# Designing a minibinder against RaiA: reading an interface one mutation at a time

The target is ribosome-associated translation inhibitor RaiA from Muribaculaceae; the sequence used may be one domain of it.

Target sequence: MEVKIQAIHFDIADKLVSFINKKAERLARHNVNISTVDVTLKVVKPETAMNKEALVKVAVPQQDDFVATKIADTFEEAIDLCLEAIERQLEKKKDRK

Starting minibinder: SKEEAKAREAKLQIELEDLLNIAATGRKKLEAGKASEEDFKFIKGTAKRLIRLVKKLVKVSPEQRKEFNEFLKLVAKRAAQ

Co-folded model of the target and the binder:
Amino acid sequence: MEVKIQAIHFDIADKLVSFINKKAERLARHNVNISTVDVTLKVVKPETAMNKEALVKVAVPQQDDFVATKIADTFEEAIDLCLEAIERQLEKKKDRK
Amino acid sequence: SKEEAKAREAKLQIELEDLLNIAATGRKKLEAGKASEEDFKFIKGTAKRLIRLVKKLVKVSPEQRKEFNEFLKLVAKRAAQ
């Protein structure tokens, strides 16, 4: 499994990279066949509250990508919200098979 | 309750870390003289958000305070140009 991280217009801190890797590893432990977790982070409207956006895309071979976009006060919360949404999508696909 | 206040403070601390990380990139551009007008608009927004957040926090470490103050100094210097 590969983790790709992009921070738009800022240099991501090591602490946040570690947080993302840990969350992606947990997701992969509970959902076999994940090939890639792609995380894109940006700030929207830098002076406001609720301005940290995360876009998370999860690839599983032979399936369309599972995608979520969330905004929160912290990147960590936005990422957690994305992963919660993606876990619901992944669970839905299991029920079809 | 005391537990709820501690949880709120912990979340604000994470937001502060995120904002200081974003500010560090803006600081590098300001120090290098490479912040465009568009960059500076973004940097000013970050500064405004940081000021509001620091007012809400019960605890800001000496290291965080220093980083915050140094960033604001650079923003003010550029604004005066």
């Amino acid at each position: 499994m590969e983790v790709k991280i992009q921070a738009i217009h800022f240099d991501i801190a090591d602490k946040l990279v570690s947080f993302i890797n840990k969350k992606a590893e947990r997701l992969a432990r509970h959902n076999v066949n994940i090939s890639t977790v792609d995380v894109t982070l940006k700030v929207v409207k830098p002076e406001t509250a609720m301005n940290k956006e995360a876009l998370v895309k999860v690839a599983v071979p032979q399936q369309d990508d599972f995608v979520a976009t969330k905004i929160a006060d912290t990147f960590e919360e936005a990422i957690d919200l994305c992963l919660e949404a993606i876990e619901r999508q992944l669970e839905k696909k299991k029920d079809r098979k | 309750s005391k537990e709820e206040a501690k949880a709120r403070e912990a979340k604000l601390q994470i937001e502060l870390e995120d904002l200081l990380n974003i500010a560090a990139t803006g600081r590098k551009k300001l120090e290098a003289g490479k912040a465009s007008e568009e960059d500076f608009k973004f940097i000013k927004g970050t500064a405004k958000r940081l000021i509001r957040l620091v007012k809400k926090l019960v605890k800001v470490s000496p290291e965080q305070r220093k980083e915050f103050n140094e960033f604001l100094k650079l923003v003010a210097k550029r604004a005066a140009q």

No binding measurements support anything below: the structures and the verdicts on affinity are all computed predictions.

## Binder residue 21 and the target's Asp11 loop

The first design carried N21W, in helix 1 of the binder. Its predicted affinity was far lower than that of the starting minibinder, which therefore remained the working design. Asn21 had hydrogen-bonded through its side chain to the backbone of the target's Asp11 and Ala13, and had rested against Ala13. With Trp21 the model gave no reliable placement of the binder, so there are no new contacts to compare. One possible reason is size: tryptophan is the largest side chain, and it replaced a small polar one that was already well used.

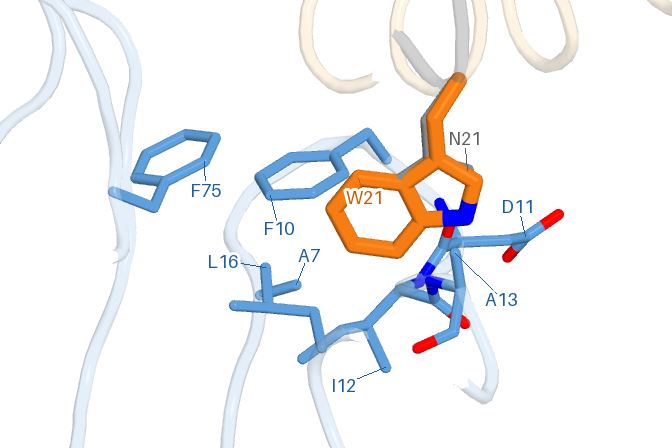
Close-up of N21W, with the old side chain in gray, the new one in orange and the target's residues, including Phe10, Asp11 and Ala13, in blue; the variant is laid onto the earlier design's pose. Only one of the repeated predictions is pictured each time, with dashes for its possible hydrogen bonds; a bond that most other predictions lack is treated as absent in the text.

## Binder residue 18 beside the target's Phe75 and Glu76

The next design made a small change in helix 1, D18E, which adds one carbon to the side chain and keeps its negative charge. The mutation was predicted to boost binding by a large margin, and it was carried forward. Asp18 had packed against the target's Phe75 and hydrogen-bonded to that residue's backbone. Glu18 kept both contacts and also reached Thr74. It still sat close to Glu76 on the target, a pairing of like charges. Elsewhere, Asn21 lost its hydrogen bond to Ala13 and Ile22 its packing on Phe75. The gain probably owes something to the longer reach, which added a contact without giving up the charge.

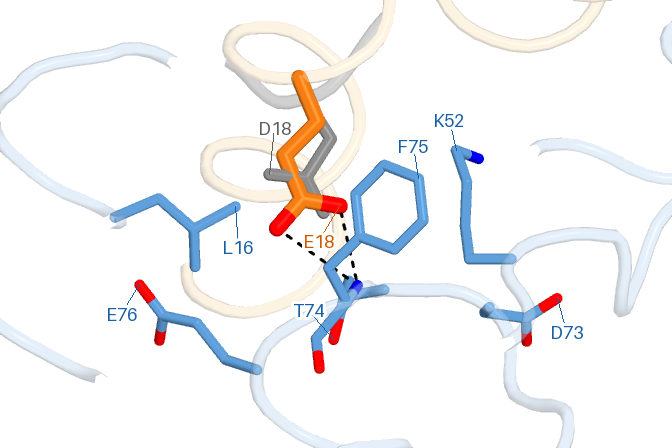
Close-up of D18E near the target's Thr74, Phe75 and Glu76.

E18Q then tested the charge, since glutamine is nearly the same size and shape as glutamate but neutral. Predicted affinity was far lower, and the working design kept Glu18. The contacts at this position do not explain so large a drop. Gln18 still packed on the target's Thr74 and Phe75, still hydrogen-bonded to the Phe75 backbone, and replaced the awkward approach to Glu76 with a hydrogen bond. The only listed loss was Ile14's packing on Glu76. The plainest difference left is the missing negative charge, which may matter near the target's Lys52.

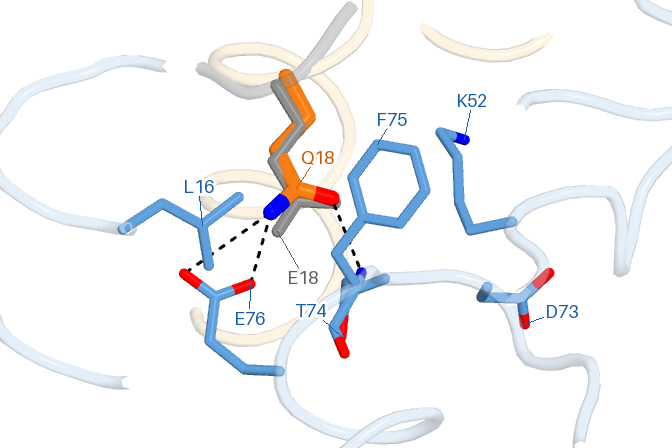
Close-up of E18Q near the target's Lys52, Thr74, Phe75 and Glu76.

## Binder residues 22 and 46 around the target's Val43 and Pro46

Two mutations came together in the following design: I22V in helix 1 and T46V in helix 2. The pair was predicted to improve binding, and both entered the working design. Val22, slightly smaller than isoleucine, still packed on the target's Phe10 and Val43 but no longer on Lys52. At position 46, threonine had made only slight contact with the target's Pro46, while valine packed against it properly. Nearby, the binder's Lys11 now packed on Asp73 and Thr25 on His9, while Ile14 lost Glu76. Replacing threonine's hydroxyl with a methyl group plausibly suits a proline surface, but the two mutations were not separated, so neither can claim the gain.

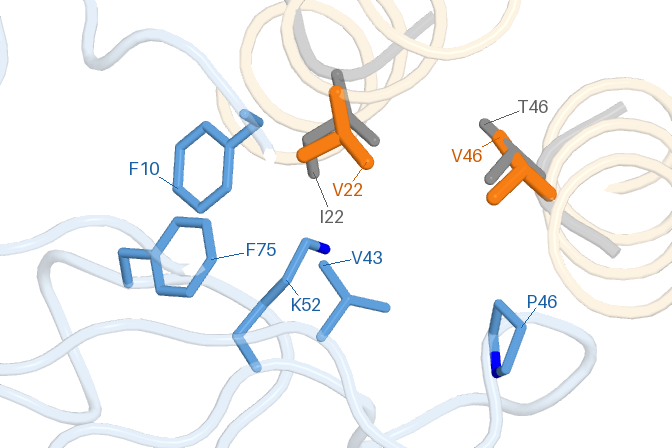
Close-up of I22V and T46V near the target's Phe10, Val43, Pro46 and Lys52.

## The start of helix 1 along the target's Asp73 and Thr74

I14T swapped a greasy side chain for a smaller, more polar one. Predicted affinity was essentially unchanged, and the working design retained Ile14. Before and after, the residue packed on the target's Thr74 and nothing else. Threonine can offer both a methyl and a hydroxyl to another threonine, which may be why the exchange cost so little.

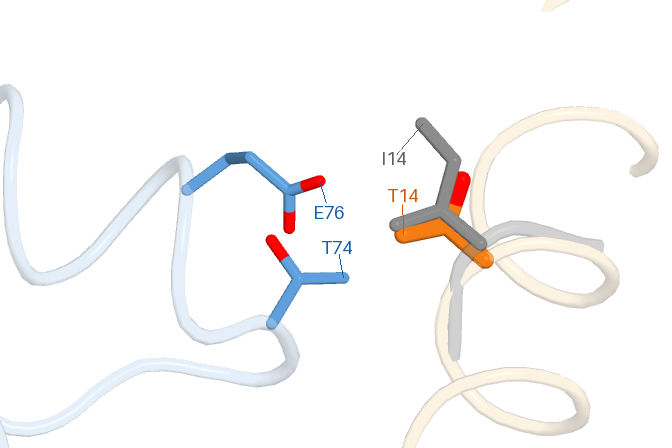
Close-up of I14T near the target's Thr74 and Glu76.

One turn further along, a design combined E15D with E18K. It was predicted to bind far more weakly, and neither mutation was kept. Glu15 had packed on the target's Asp73 despite their matching charges, and Glu18 had made its contacts with Thr74, Phe75 and Glu76. The variant could not be placed with confidence, so its own contacts are unknown. Lysine reverses the charge at position 18, where even a neutral glutamine had fared badly, and that may be much of the trouble. The shortening at position 15 was never tested alone.

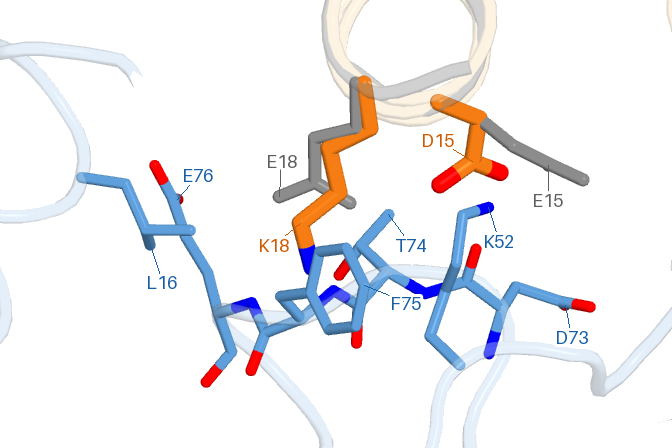
Close-up of E15D and E18K near the target's Lys52, Asp73, Phe75 and Glu76, with the variant laid onto the earlier design's pose.

## Binder helix 2 at Pro46, and helix 1 at the His9 loop

G45S, in helix 2, added a small hydroxyl-bearing side chain next to Val46. Predicted affinity was lower, and Gly45 stayed. On contacts alone this is a surprise. Gly45 had only grazed the target's Pro46 and Glu47, whereas Ser45 packed on Pro46. In helix 1, Glu18 gained a salt bridge with the target's Lys52 and Leu19 packed on the same lysine. Nothing in this list accounts for the loss, a reminder that a longer list of contacts is not the same as a better predicted binder.

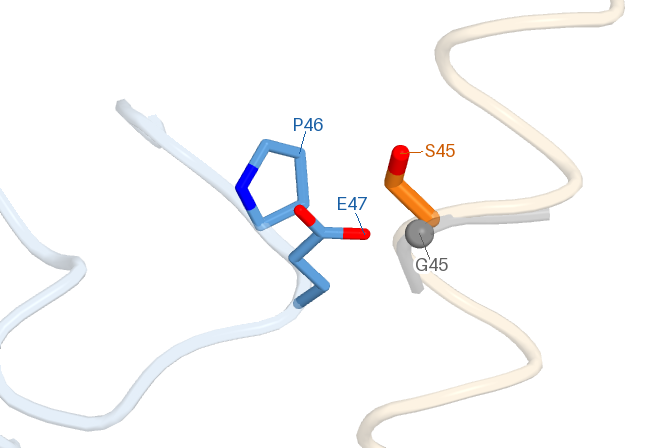
Close-up of G45S near the target's Pro46 and Glu47.

Two tyrosines, N21Y and T25Y, were then placed one turn apart on helix 1. The computed affinity was about the same, so the working design did not change. Asn21 had been hydrogen-bonding to the backbone of the target's Asp11; Tyr21 gave that up and packed on Ala13 instead. Tyr25 covered His9 and Phe10, just as Thr25 had. A trade of polar contact for packing may have balanced out. The result also narrows the lesson of N21W: an aromatic ring at position 21 is not ruled out, at least alongside Tyr25.

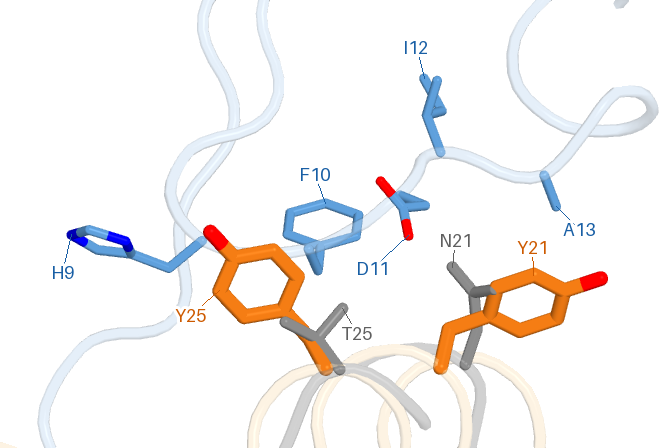
Close-up of N21Y and T25Y near the target's His9, Phe10, Asp11 and Ala13.

## Binder residues 15 and 18, then helix 2 at Glu47

E15L and E18L removed two negative charges from helix 1 at once. The predicted affinity fell far below that of the working design, which kept both glutamates. Those residues had touched the target's Asp73, Thr74 and Phe75, with Glu18 also hydrogen-bonding to the Phe75 backbone. The leucine version had no dependable predicted position. Leucine cannot make that hydrogen bond or carry a charge, a likely handicap in so polar a patch, though the pair does not show which position mattered more.

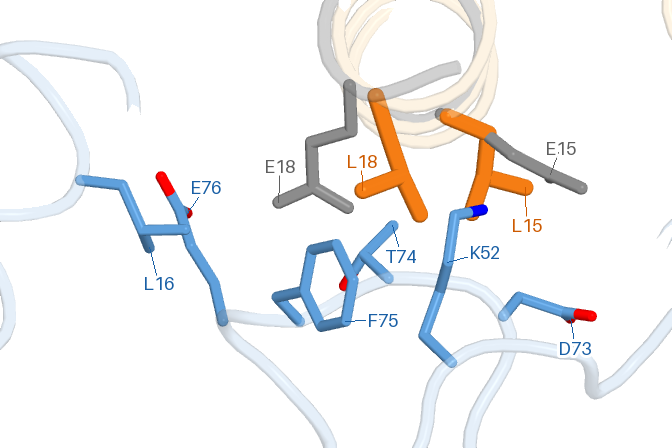
Close-up of E15L and E18L near the target's Lys52, Asp73, Thr74 and Phe75, with the variant laid onto the earlier design's pose.

In helix 2, R49A cut a long side chain down to a methyl group. This was predicted to diminish binding, and Arg49 was retained. Arginine had lain across the target's Glu47, Thr48 and Ala49; alanine lost all three and only brushed Pro46. Small gains elsewhere, including Ile14 on Glu76 and a hydrogen bond from Glu18 to the Glu76 backbone, evidently did not compensate. The likely cause is lost reach and surface.

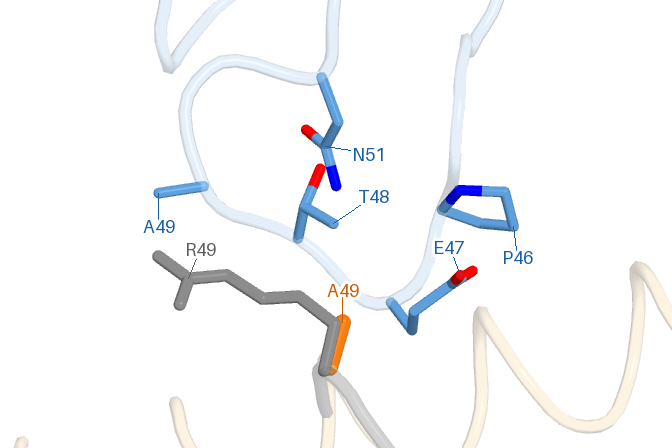
Close-up of R49A near the target's Pro46, Glu47, Thr48 and Ala49.

V46K put a long, positively charged side chain at a position facing the target's Pro46. Predicted affinity was far lower, and Val46 stayed in place. Valine had packed on the proline, while the lysine variant yielded no trustworthy arrangement of the two proteins. A charged group is a poor exchange for a compact nonpolar one against proline, which offers it no opposite charge.

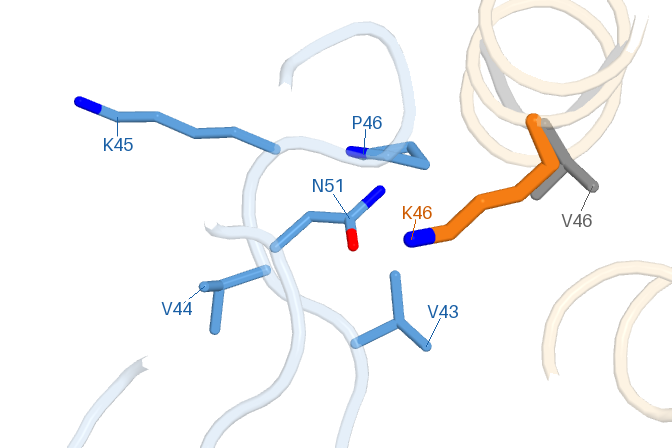
Close-up of V46K near the target's Val43, Lys45 and Pro46, with the variant laid onto the earlier design's pose.

## The middle of helix 1 at Lys52, Phe10 and Val43

E18T returned to position 18 with a short, neutral side chain. It too was predicted to be far weaker, and Glu18 remained. Thr18 packed on the target's Lys52 and Phe75 but lost Thr74 and the hydrogen bond to the Phe75 backbone. Glu15 formed a salt bridge with Lys52 and Leu19 packed on it, yet these did not rescue the design. Threonine lacks both the length and the charge of glutamate, and either loss could contribute.

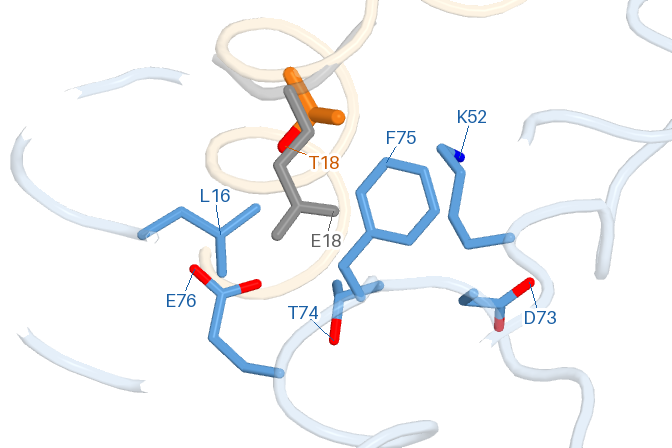
Close-up of E18T near the target's Lys52, Thr74, Phe75 and Glu76.

V22A trimmed the side chain that faced the target's Phe10 and Val43. The mutation was predicted to cost a great deal of affinity, so the working design kept Val22. Alanine made only glancing contact with the two residues valine had packed on. Here too Glu18 gained a salt bridge with Lys52 and Leu19 packed on that lysine, without offsetting the loss. The simplest reading is that alanine is too small to fill the space between these nonpolar neighbors.

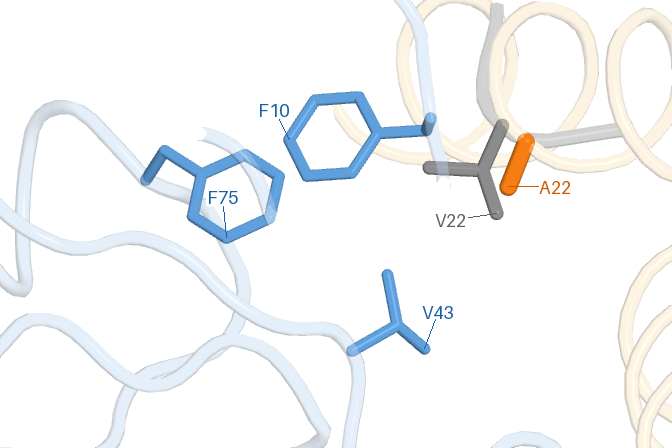
Close-up of V22A near the target's Phe10, Val43 and Phe75.

V46Y offered the target's Pro46 an aromatic ring, often a good partner for proline. Even so, predicted affinity was far lower, and Val46 was kept. The modelled complex was too uncertain to show where the ring would go. Since tyrosine is much larger than valine, as is lysine, limited room at this position is a reasonable suspicion.

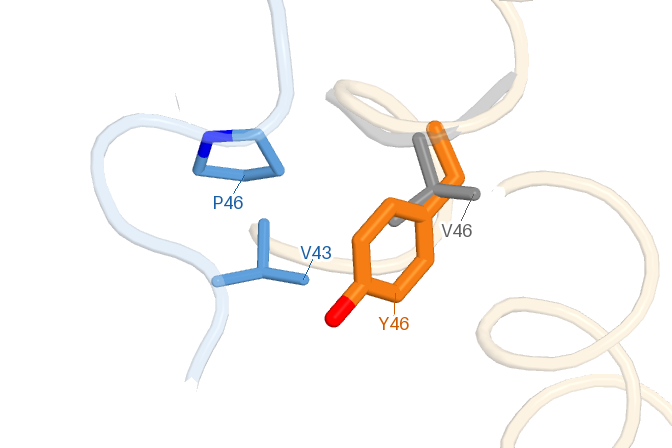
Close-up of V46Y near the target's Val43 and Pro46.

At position 15, E15R replaced a negative charge with a positive one beside the target's Asp73. On paper this should turn a repulsion into an attraction. The prediction went strongly the other way, with much lower affinity, and Glu15 stayed. No confident placement was obtained for Arg15, so the contacts cannot explain why. The lesson is one of caution: a like-charge neighbor is not automatically a fault to be fixed.

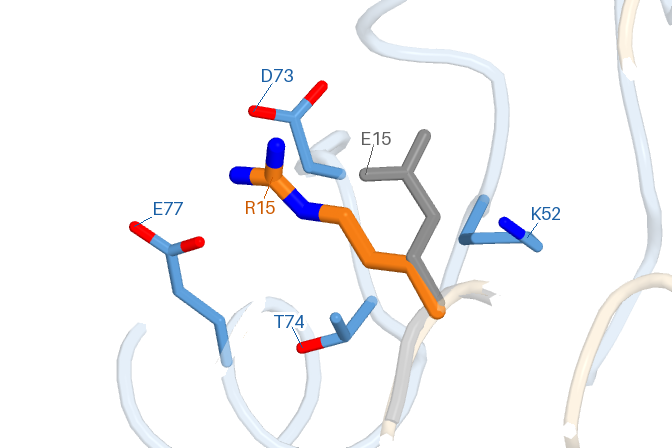
Close-up of E15R near the target's Lys52, Asp73, Thr74 and Glu77, with the variant laid onto the earlier design's pose.

## From the target's Glu47 to Lys52

R49Y asked whether helix 2 needed arginine's charge or only its bulk. Predicted affinity was about the same, and Arg49 was left in place. Tyr49 packed on the same three target residues, Glu47, Thr48 and Ala49, while the binder's Leu19 picked up Val43 and Lys52. Set beside the weaker alanine variant, this suggests that coverage matters more here than positive charge.

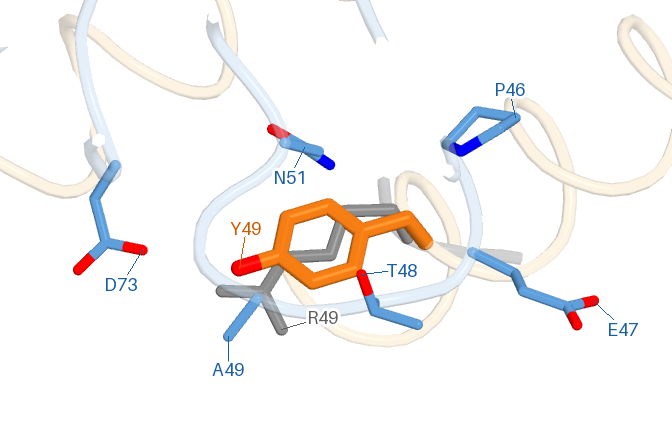
Close-up of R49Y near the target's Glu47, Thr48 and Ala49.

L19M, in helix 1, exchanged a branched nonpolar side chain for a longer, more flexible one. Predicted affinity was higher, and Met19 joined the working design. Leu19 had only skimmed the target's Asn51 and Lys52; Met19 packed on Val43 and Lys52. Glu18 also gained a salt bridge with Lys52, while Glu17 lost one with the target's Lys15. Methionine's reach probably helped it settle over both residues.

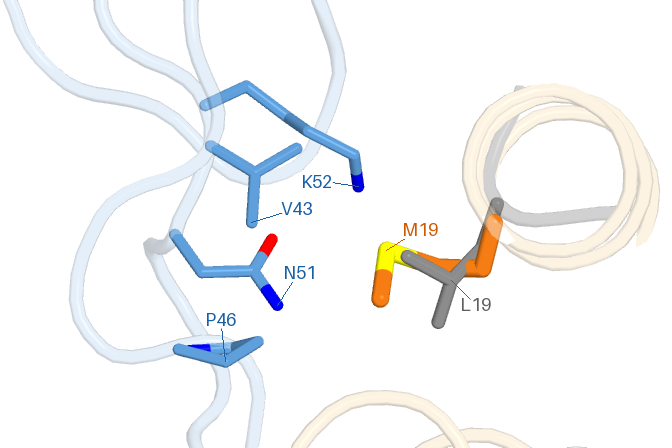
Close-up of L19M near the target's Val43, Asn51 and Lys52.

## Paired changes across helices 1 and 2

K11E and F42R altered both helices together. Predicted affinity dropped sharply, and neither mutation was adopted. Lys11 had formed salt bridges with the target's Asp73 and Glu77, and Phe42 had packed on Val43 and Pro46. The variant's position on the target was not resolved with any confidence. Glutamate would face two acids and arginine would put charge against a nonpolar surface, so both are plausible culprits, but they were not tested apart.

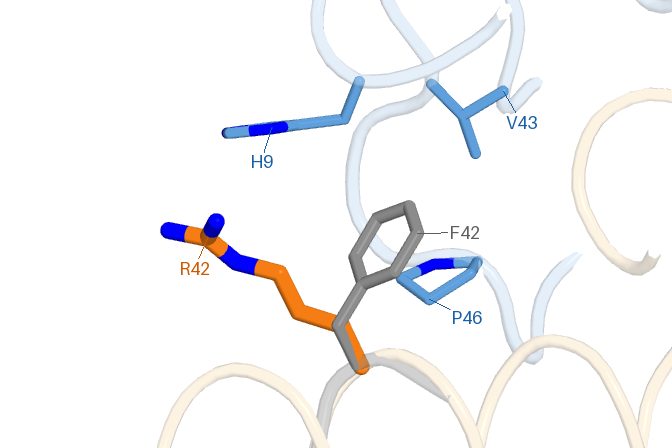
Close-up of F42R, from the design that also carried K11E, near the target's His9, Val43 and Pro46, with the variant laid onto the earlier design's pose.

E15Y and M19Q were also made as a pair, both in helix 1. The design was predicted to bind far less well, and the working design kept Glu15 and Met19. The contacts at stake were Glu15 on the target's Asp73 and Met19 on Val43 and Lys52; the model offered no reliable replacements. Glutamine is more polar than methionine and may suit Val43 less, though the share of each mutation is unknown.

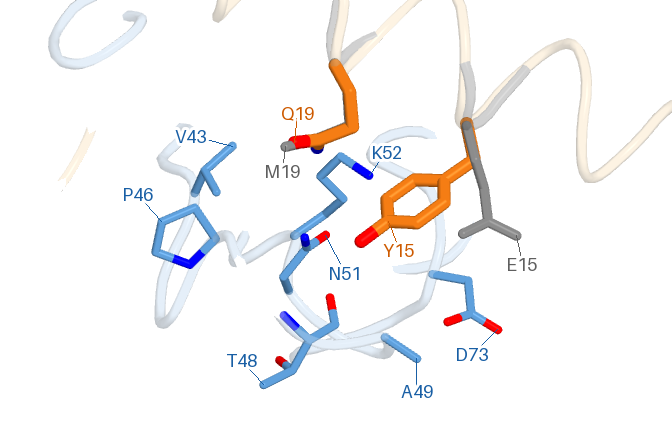
Close-up of E15Y and M19Q near the target's Val43, Lys52 and Asp73, with the variant laid onto the earlier design's pose.

The best design overall was therefore the one carrying D18E, I22V, T46V and L19M, with a predicted affinity far higher than the starting minibinder's.

Final minibinder: SKEEAKAREAKLQIELEEMLNVAATGRKKLEAGKASEEDFKFIKGVAKRLIRLVKKLVKVSPEQRKEFNEFLKLVAKRAAQ

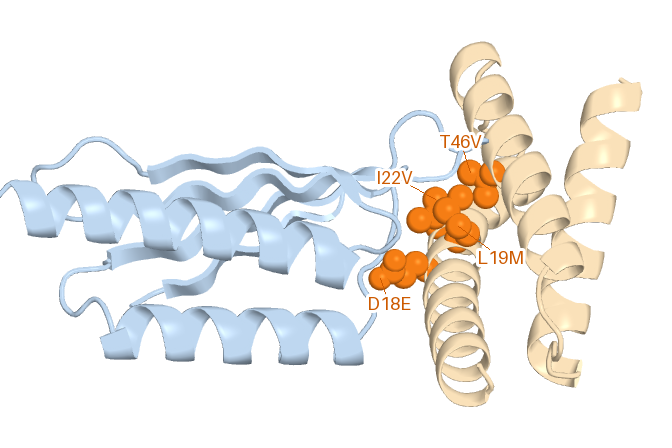
The whole final complex, with the target in pale blue, the binder in pale orange and the side chains that differ from the start as orange spheres.

## What this target wants from a binder

The predictions favor a helix 1 that places acid beside the target's Asp73 to Glu76 stretch and nonpolar side chains over Phe10 and Val43. Position 18 is the clearest case. Glutamate was preferred to aspartate, glutamine and threonine in single changes, which points to both length and negative charge; lysine and leucine also failed there, but only in pairs. Position 15 favors glutamate over arginine, and no design that replaced it did well, even though it sits near an acid.

Position 22 needs more than alanine, and valine serves well. At position 19, methionine was preferred to leucine, while glutamine failed only alongside another change. In helix 2, position 46 suits a compact nonpolar residue against the target's Pro46: lysine and tyrosine were both strongly disfavored, though valine's advantage over threonine was never isolated. Position 49 needs a side chain broad enough to cover Glu47 to Ala49, and arginine or tyrosine will do. Glycine is the better choice at 45, for reasons the contacts do not show. Lys11 and Phe42 look worth keeping for their salt bridges and nonpolar packing, but the evidence comes from one paired design.

Some positions are more forgiving. Position 14 accepted threonine, and 21 and 25 accepted tyrosine together, although tryptophan at 21 was strongly disfavored. What the predictions advise against is removing the charge at 18, shrinking the side chain at 22, crowding position 46, or counting new contacts as proof of improvement. The salt bridge from Glu18 to Lys52 appeared in weaker designs as well as in the best one.